The target was the ubiquinol-cytochrome c reductase iron-sulfur subunit of Azospira restricta, or possibly one domain of it.

Target sequence: MASRQARTIAWQGRPVWILRRSDAELAALAADDGRVADPASLQSVQAPYARNPYRSLRPELFVAIGLCTHQGCVPARSGGHLLCSCHTAKYDLAGRVFSGGPAPRNLTIPAYRLADESRLVIGEDA

Starting minibinder sequence: GYRKVVLDLNEEGPEYNIDGEIYILYENAIEVKDKDGNYTEYFKDAPEYEKLLKIVEEEIKKQ

Predicted structure:
């Protein structure tokens, strides 16, 4: 259970990811601020409580729709980032898209809430 | 509102290797690692669930 670092849920015909992030991975996000196209997610789609530097309700638990914002391919974790190989779009572990690639926005964060310490509800606002 | 799913972040379940795919049985969901290596969880209300449950149940009968 602590070893479950990544889960994918089939939800409304789309993959929703639940990713656990280590302290080192969280610390690395700030280093990417100058390399991502929308660092504050001002031009991206997310539930309002996820408009923060970690794009999540809790920093260690990242919830996102796992579809590249370019053409909907499914990115994969690669080298501490998320890589969409269809047209080479790259995202950090908050789903923020790196500058210079074809994807126009950060990964979408769906509505979700924490029912308690161990239960997550996808499709309902916090 | 929208359809929702409730998942337990700490739940574990038995695993079955069936024709090159790995199935993990949870209380309200089945997780499948397909032949491409992708893991997906299908909850009881997913259209895939009944088919996946039958696959696991048939494997249990063989063991």
């Amino acid at each position: 259970m602590a070893s479950r670092q990544a889960r994918t849920i089939a939800w409304q015909g789309r993959p929703v990811w639940i990713l656990r992030r280590s302290d080192a991975e969280l610390a690395a996000l700030a280093a990417d601020d100058g390399r991502v196209a929308d660092p504050a997610s001002l031009q991206s789609v997310q539930a309002p409580y996820a408009r923060n530097p970690y794009r999540s309700l809790r920093p260690e638990l990242f919830v996102a729709i796992g579809l590249c914002t370019h053409q909907g391919c499914v990115p994969a974790r690669s080298g501490g980032h998320l890589l969409c190989s269809c047209h080479t779009a790259k995202y950090d572990l908050a789903g923020r898209v790196f500058s210079g690639g074809p994807a126009p926005r950060n990964l979408t964060i769906p509505a979700y809430r924490l029912a308690d310490e161990s239960r997550l509800v996808i499709g309902e606002d916090a | 509102g929208y359809r929702k799913v409730v998942l337990d972040l700490n739940e574990e379940g038995p695993e079955y290797n069936i024709d090159g795919e790995i199935y993990i049985l949870y209380e309200n969901a089945i997780e499948v690692k397909d032949k491409d290596g992708n893991y997906t969880e299908y909850f009881k209300d997913a259209p895939e669930y009944e088919k996946l449950l039958k696959i696991v149940e048939e494997e249990i009968k063989k063991q």

All structures, and all judgments of whether a replacement strengthened, weakened or preserved binding, were computed rather than measured.

The first design replaced the binder's Glu41 with Tyr. This strand residue had formed a salt bridge with the target's Arg7, lain against Ile9 and made backbone hydrogen bonds with Thr8 and Ala10. The variant's interaction was predicted to gain strength over the starting design, and it became the running best. Tyr41 kept the backbone bonds and the Ile9 contact, while the binder's Glu31 took over the salt bridge. The binder's Asp8 and Asn10 also reached the target's Ser118, although Asp8 lost its bond to Arg7 and Thr40 left Ala10. An aromatic ring probably suited the nonpolar Ile9 better than a carboxylate did.

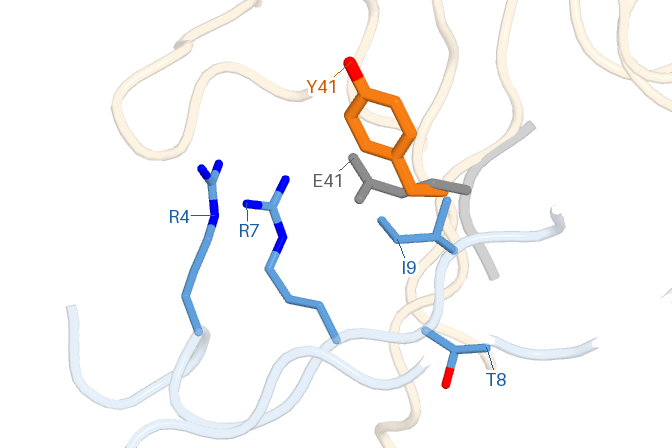
Glu41 to Tyr near the target's Arg7, Thr8 and Ile9, with the old side chain in gray, the new one in orange and target residues in blue. Here and below, any dashes link polar atoms that lie close in one sampled model; only those that persist from model to model count as bonds in the text.

The next design combined two loop replacements, Arg3 to Lys and Leu9 to Pro. Arg3 had made a backbone hydrogen bond to the target's Trp11, and Leu9 had rested against Ser118, bonding to it backbone to backbone. The binder with both was predicted to underperform the running best by a wide margin, and it could not be placed reliably on the target. Proline lacks an amide hydrogen and may have disrupted the pairing with Ser118, though its effect was not isolated.

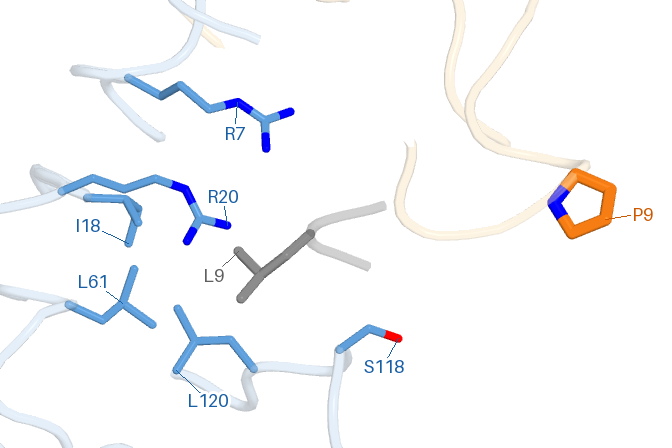
Leu9 to Pro, laid onto the earlier design's pose, near the target's Ile18, Leu61, Ser118 and Leu120.

Leu9, the binder's contact with the target's Ser118, was then changed to Phe on its own. Upon this replacement, the modelled complex formed far less readily, and no dependable arrangement emerged. Phenylalanine can make the same backbone bonds as leucine, so the earlier contacts did not explain the loss.

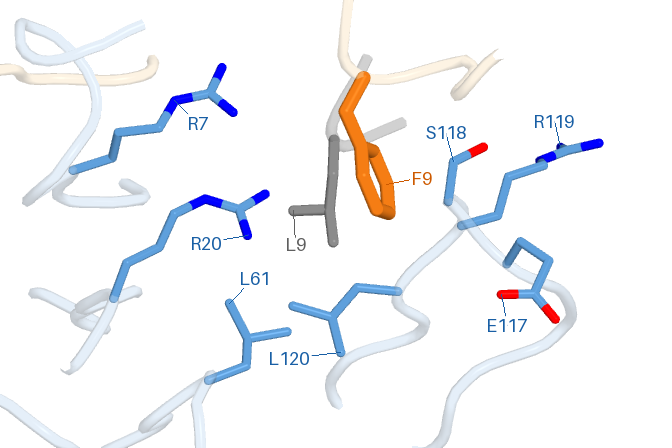
Leu9 to Phe, laid onto the earlier design's pose, near the target's Leu61, Ser118 and Leu120.

Another design paired Arg3 to Ile with Tyr26 to Trp. Both lay in binder loops, Arg3 bonded to the target's Trp11 and Tyr26 hydrogen-bonded to Arg4 in the starting complex. With these in place, the binder was expected to fall far short of the running best, and its position was uncertain. Losing the tyrosine hydroxyl may have mattered, but either replacement could have been responsible.

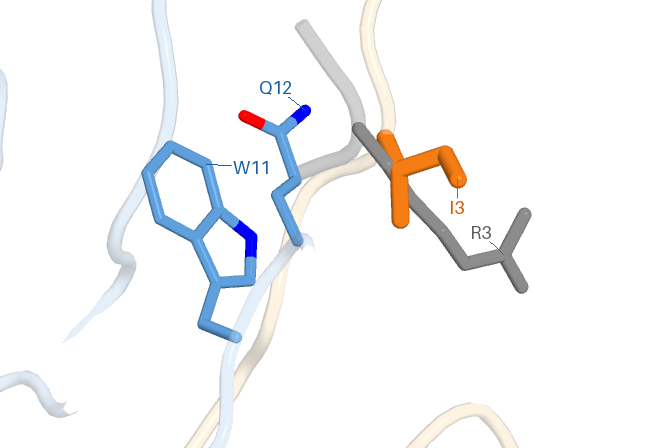
Arg3 to Ile beside the target's Trp11 and Gln12.

Val5 to Ala was next tried with Tyr41 to Phe. The binder's Val5, in its first strand, had touched the target's Trp11 and Ile122 and paired with the Ile122 backbone, while Tyr41 had lain along Thr8, Ile9 and Ala10. By prediction, the variant should bind about as well as the running best, which was retained. Ala5 lost the packing against Ile122 but kept the backbone pairing and Trp11, and Phe41 reproduced the tyrosine's contacts. The binder's Leu9 also reached the target's Ile18 and Leu61. Unless the replacements offset each other, the hydroxyl at position 41 was probably dispensable.

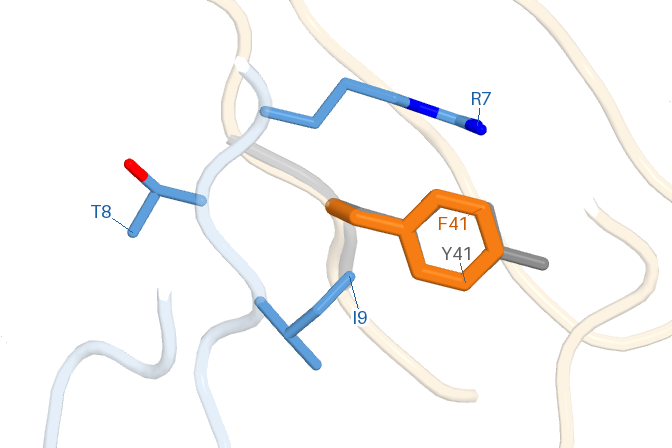
Tyr41 to Phe beside the target's Arg7, Thr8 and Ile9.

Arg3 to Ser was then combined with Gly13 to Ala. The binder's Arg3 had offered its backbone bond to the target's Trp11, whereas Gly13, also in a loop, had no lasting contact. The computed interaction gained strength over the running best, and both replacements were carried forward. Ser3 only grazed the target around Trp11 and Gln12, and Ala13 stayed clear of it. The binder's Tyr26 gained a hydrogen bond to the target's Arg7, while Lys4 left Gly123. Alanine may have stiffened its loop, but the contacts gave no clear explanation, and neither replacement could be credited alone.

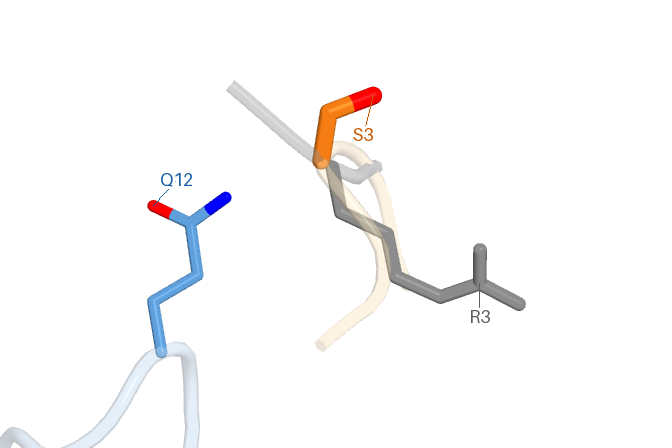
Arg3 to Ser near the target's Gln12.

The binder's new Ser3, only lightly in touch with the target, was changed to Lys. This binder was predicted to match the running best, and Ser3 was kept. Lys3 restored the backbone bond to the target's Trp11 and the binder's Tyr2 settled against that residue, but Lys4 lost its salt bridge with the target's Glu124. These shifts may have cancelled. The tolerance of lysine here also pointed to proline as the likelier cause of the earlier loss with Arg3 to Lys and Leu9 to Pro.

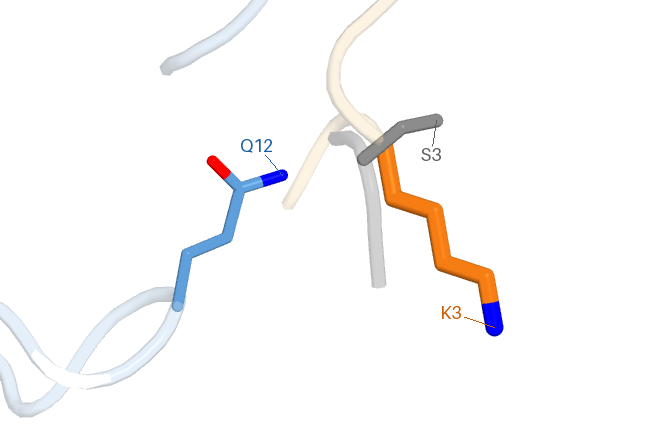
Ser3 to Lys near the target's Gln12.

Leu9 to Phe was tried again, now with Asn17 to Thr. The binder's Leu9 still lay against the target's Ser118, and Asn17, in the second strand, had no regular target contact. Upon these replacements, the complex was computed to form far less readily, with no trustworthy placement. The result resembled that of Phe9 alone, so it revealed little about Thr17.

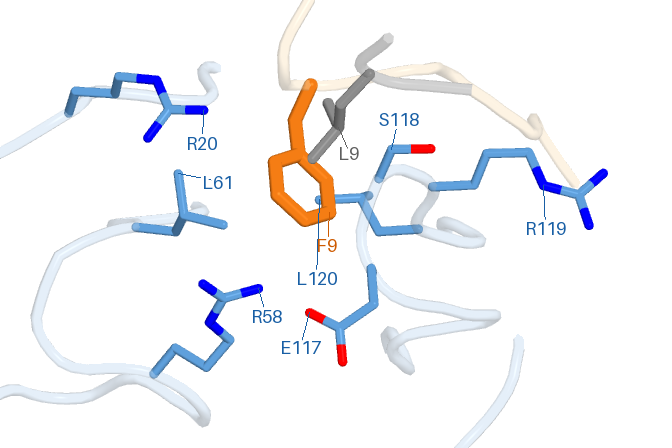
Leu9 to Phe near the target's Leu61, Ser118 and Leu120.

The following design carried Glu12 to Ala and Phe43 to Leu. The binder's loop residue Glu12 had just brushed the target's Met1, and the strand residue Phe43 had leaned on Ile9. With both in place, the binder was predicted to underperform the running best. Neither new side chain held a contact with the target, and the binder's Lys4 no longer lay against Glu124. Leucine may have been a poor substitute for the ring, although the loss could also have come from removing an acidic residue.

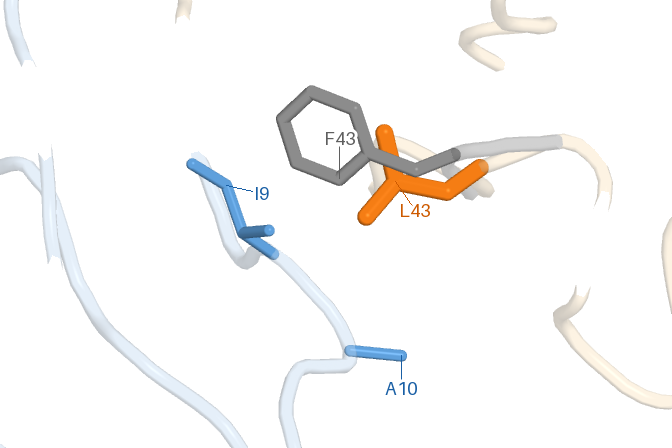
Phe43 to Leu near the target's Ile9 and Ala10.

Glu11 to Ser altered a binder loop residue that had made only glancing contact with the target's Arg4. According to the prediction, the variant should bind far less tightly than the running best, and its position on the target was unresolved. So faint a contact did not account for so large a loss, though longer-range attraction to the target's Arg4 and Arg7 may have contributed.

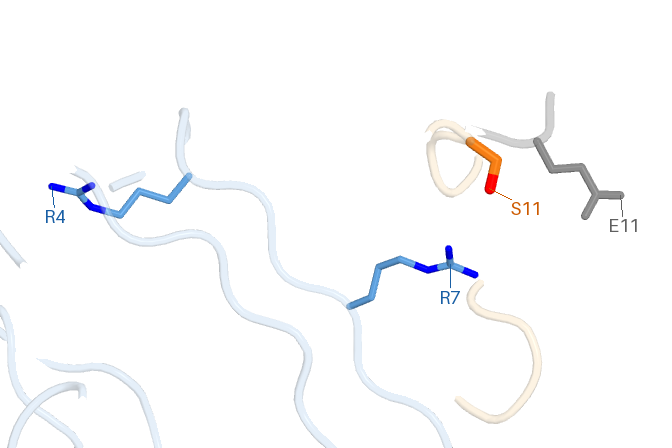
Glu11 to Ser near the target's Arg4 and Arg7.

Glu31 to Pro and Tyr39 to Trp changed two binder strands together. Glu31 had formed a salt bridge with the target's Arg7, and Tyr39 had lain against Ser3 and Arg7 while pairing with the Thr8 backbone. The modelled interaction lost much of its strength against the running best, leaving no credible arrangement. Proline removed the charge and probably distorted its strand, but the bulkier tryptophan may have shared the blame.

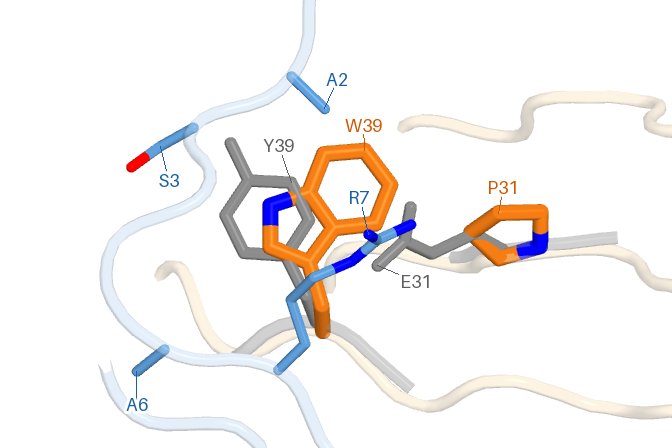
Tyr39 to Trp and Glu31 to Pro, laid onto the earlier design's pose, near the target's Ser3, Ala6 and Arg7.

Glu15 to Lys reversed a charge in the binder's second strand, where the glutamate had touched the target's Met1. The binder with this replacement was expected to underperform the running best severely. Lys15 sat close to the target's Arg4, and repulsion between the positive charges was the likely reason.

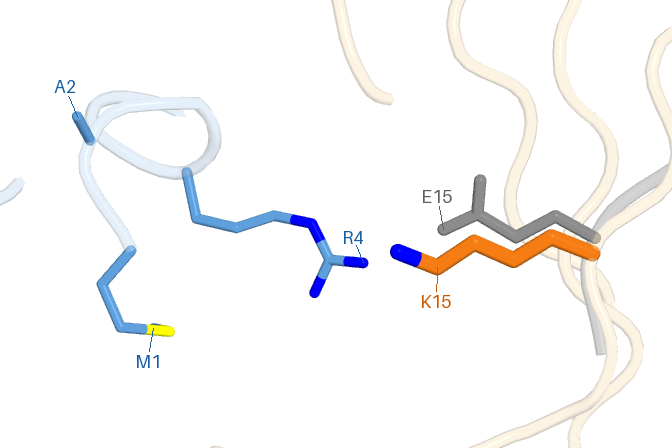
Glu15 to Lys near the target's Met1, Ala2 and Arg4.

Tyr41 to Asp revisited the binder residue that paired with the target's Thr8 and Ala10 and covered Ile9. Upon this replacement, the complex was predicted to form far less readily and could not be modelled with confidence. Aspartate is short, charged and poorly suited to strands. It probably could neither cover Ile9 like an aromatic ring nor reach the target's Arg7 like the original glutamate.

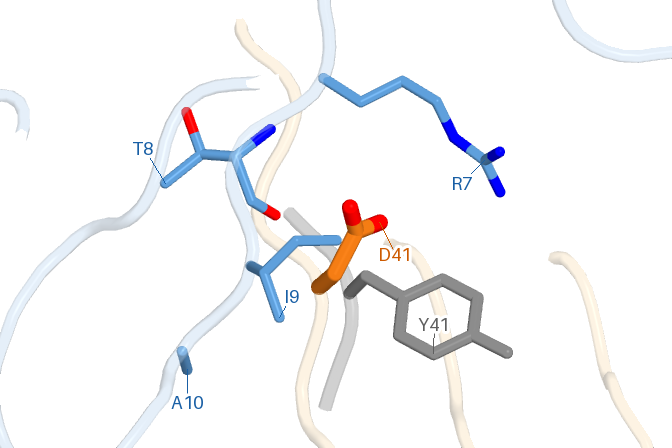
Tyr41 to Asp, laid onto the earlier design's pose, beside the target's Arg7, Thr8, Ile9 and Ala10.

Leu9 to Phe was next paired with Phe43 to Tyr. In the running best, Leu9 met the target's Ser118 and Phe43 met its Ile9. With these replacements in place, the binder was predicted to outperform the running best, and both were carried forward. Phe9 kept the Ser118 contacts and nestled among the target's Ile18, Leu61 and Leu120. Tyr43 made no persistent contact, but the binder's Val5 now reached Ile9, and Lys4 moved from the target's Val121 to Gly123. The nonpolar patch plausibly suited the larger ring, yet Phe9 had fared very poorly in both designs that retained Phe43. The gain therefore belonged to the combination, and the contacts did not show how Tyr43 might have helped.

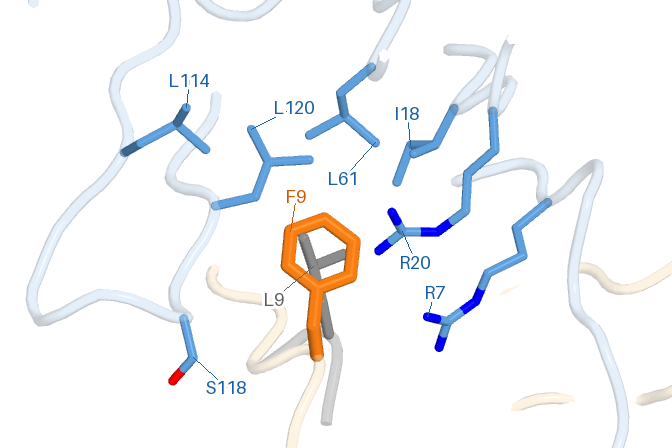
Leu9 to Phe among the target's Ile18, Leu61, Ser118 and Leu120.

Lys4 to Leu was then tested with Val6 to Ser. The binder's Lys4 had lain against the target's Gly123 and formed a salt bridge with Glu124, while Val6 had rested on Val121. The variant should, by computation, bind far less tightly than the running best, and it found no convincing position. The pair removed both a complementary charge and a nonpolar, strand-favoring side chain, and either could have mattered.

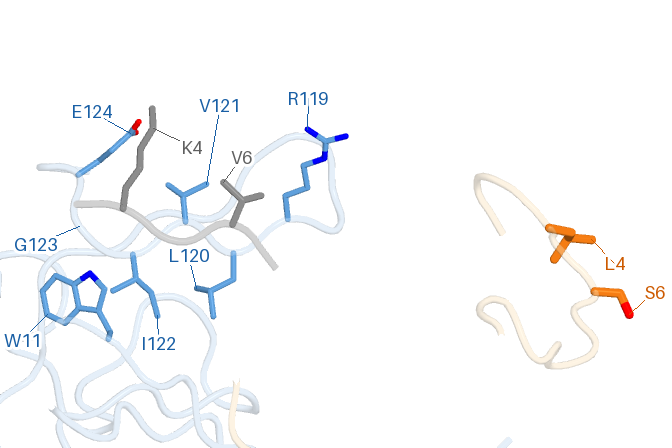
Lys4 to Leu and Val6 to Ser, laid onto the earlier design's pose, beside the target's Val121, Gly123 and Glu124.

Leu7 to Glu changed a residue in the binder's first strand that had touched the target's Arg7 and Ile9 and paired with the Leu120 backbone. The predicted interaction lost a great deal of strength against the running best, and the binding arrangement became uncertain. Burying a carboxylate in largely nonpolar surroundings probably cost more than the nearby arginine could repay.

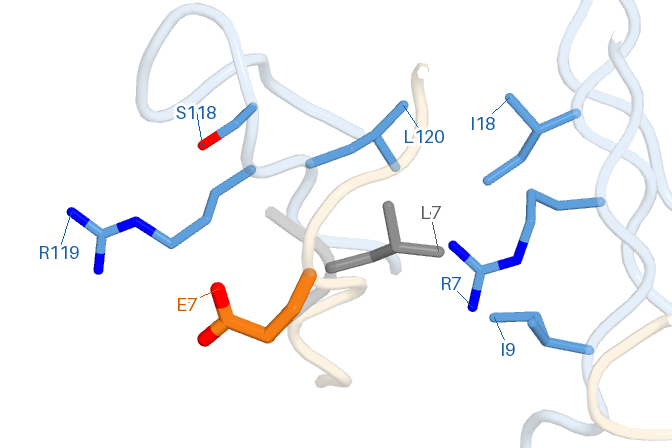
Leu7 to Glu near the target's Arg7, Ile9, Ile18 and Leu120.

The best design overall carried Arg3 to Ser, Leu9 to Phe, Gly13 to Ala, Glu41 to Tyr and Phe43 to Tyr. It was predicted to bind far better than the starting design, with a confidently modelled interface.

Its sequence was: GYSKVVLDFNEEAPEYNIDGEIYILYENAIEVKDKDGNYTYYYKDAPEYEKLLKIVEEEIKKQ

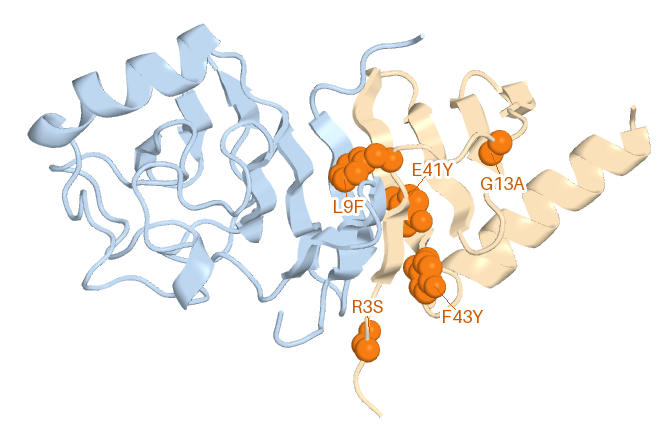
The whole final complex, with the target in pale blue, the binder in pale orange and side chains that differ from the start as orange spheres.

Taken together, the predictions favored a binder that paired its backbone with two stretches of the target: binder positions 5, 7 and 9 with Ile122, Leu120 and Ser118, and positions 39 and 41 with Thr8 and Ala10. Along these stretches they favored nonpolar or aromatic side chains, namely Val or possibly Ala at 5, Val at 6, Leu at 7, Tyr at 39 and Tyr or Phe at 41. Phe9 suited the target's Ile18, Leu61 and Leu120, but was favored only alongside Tyr43, while position 3 accepted Ser or Lys.

Around this core, the best model had complementary charges, with the binder's Glu15 and Glu31 facing the target's Arg4 and Arg7, Asp8 facing Arg119 and Lys4 facing Glu124. The predictions argued against Lys at binder position 15, Ser in place of Glu11, Glu at 7 and Asp at 41 and, less certainly, against proline at 9 or 31.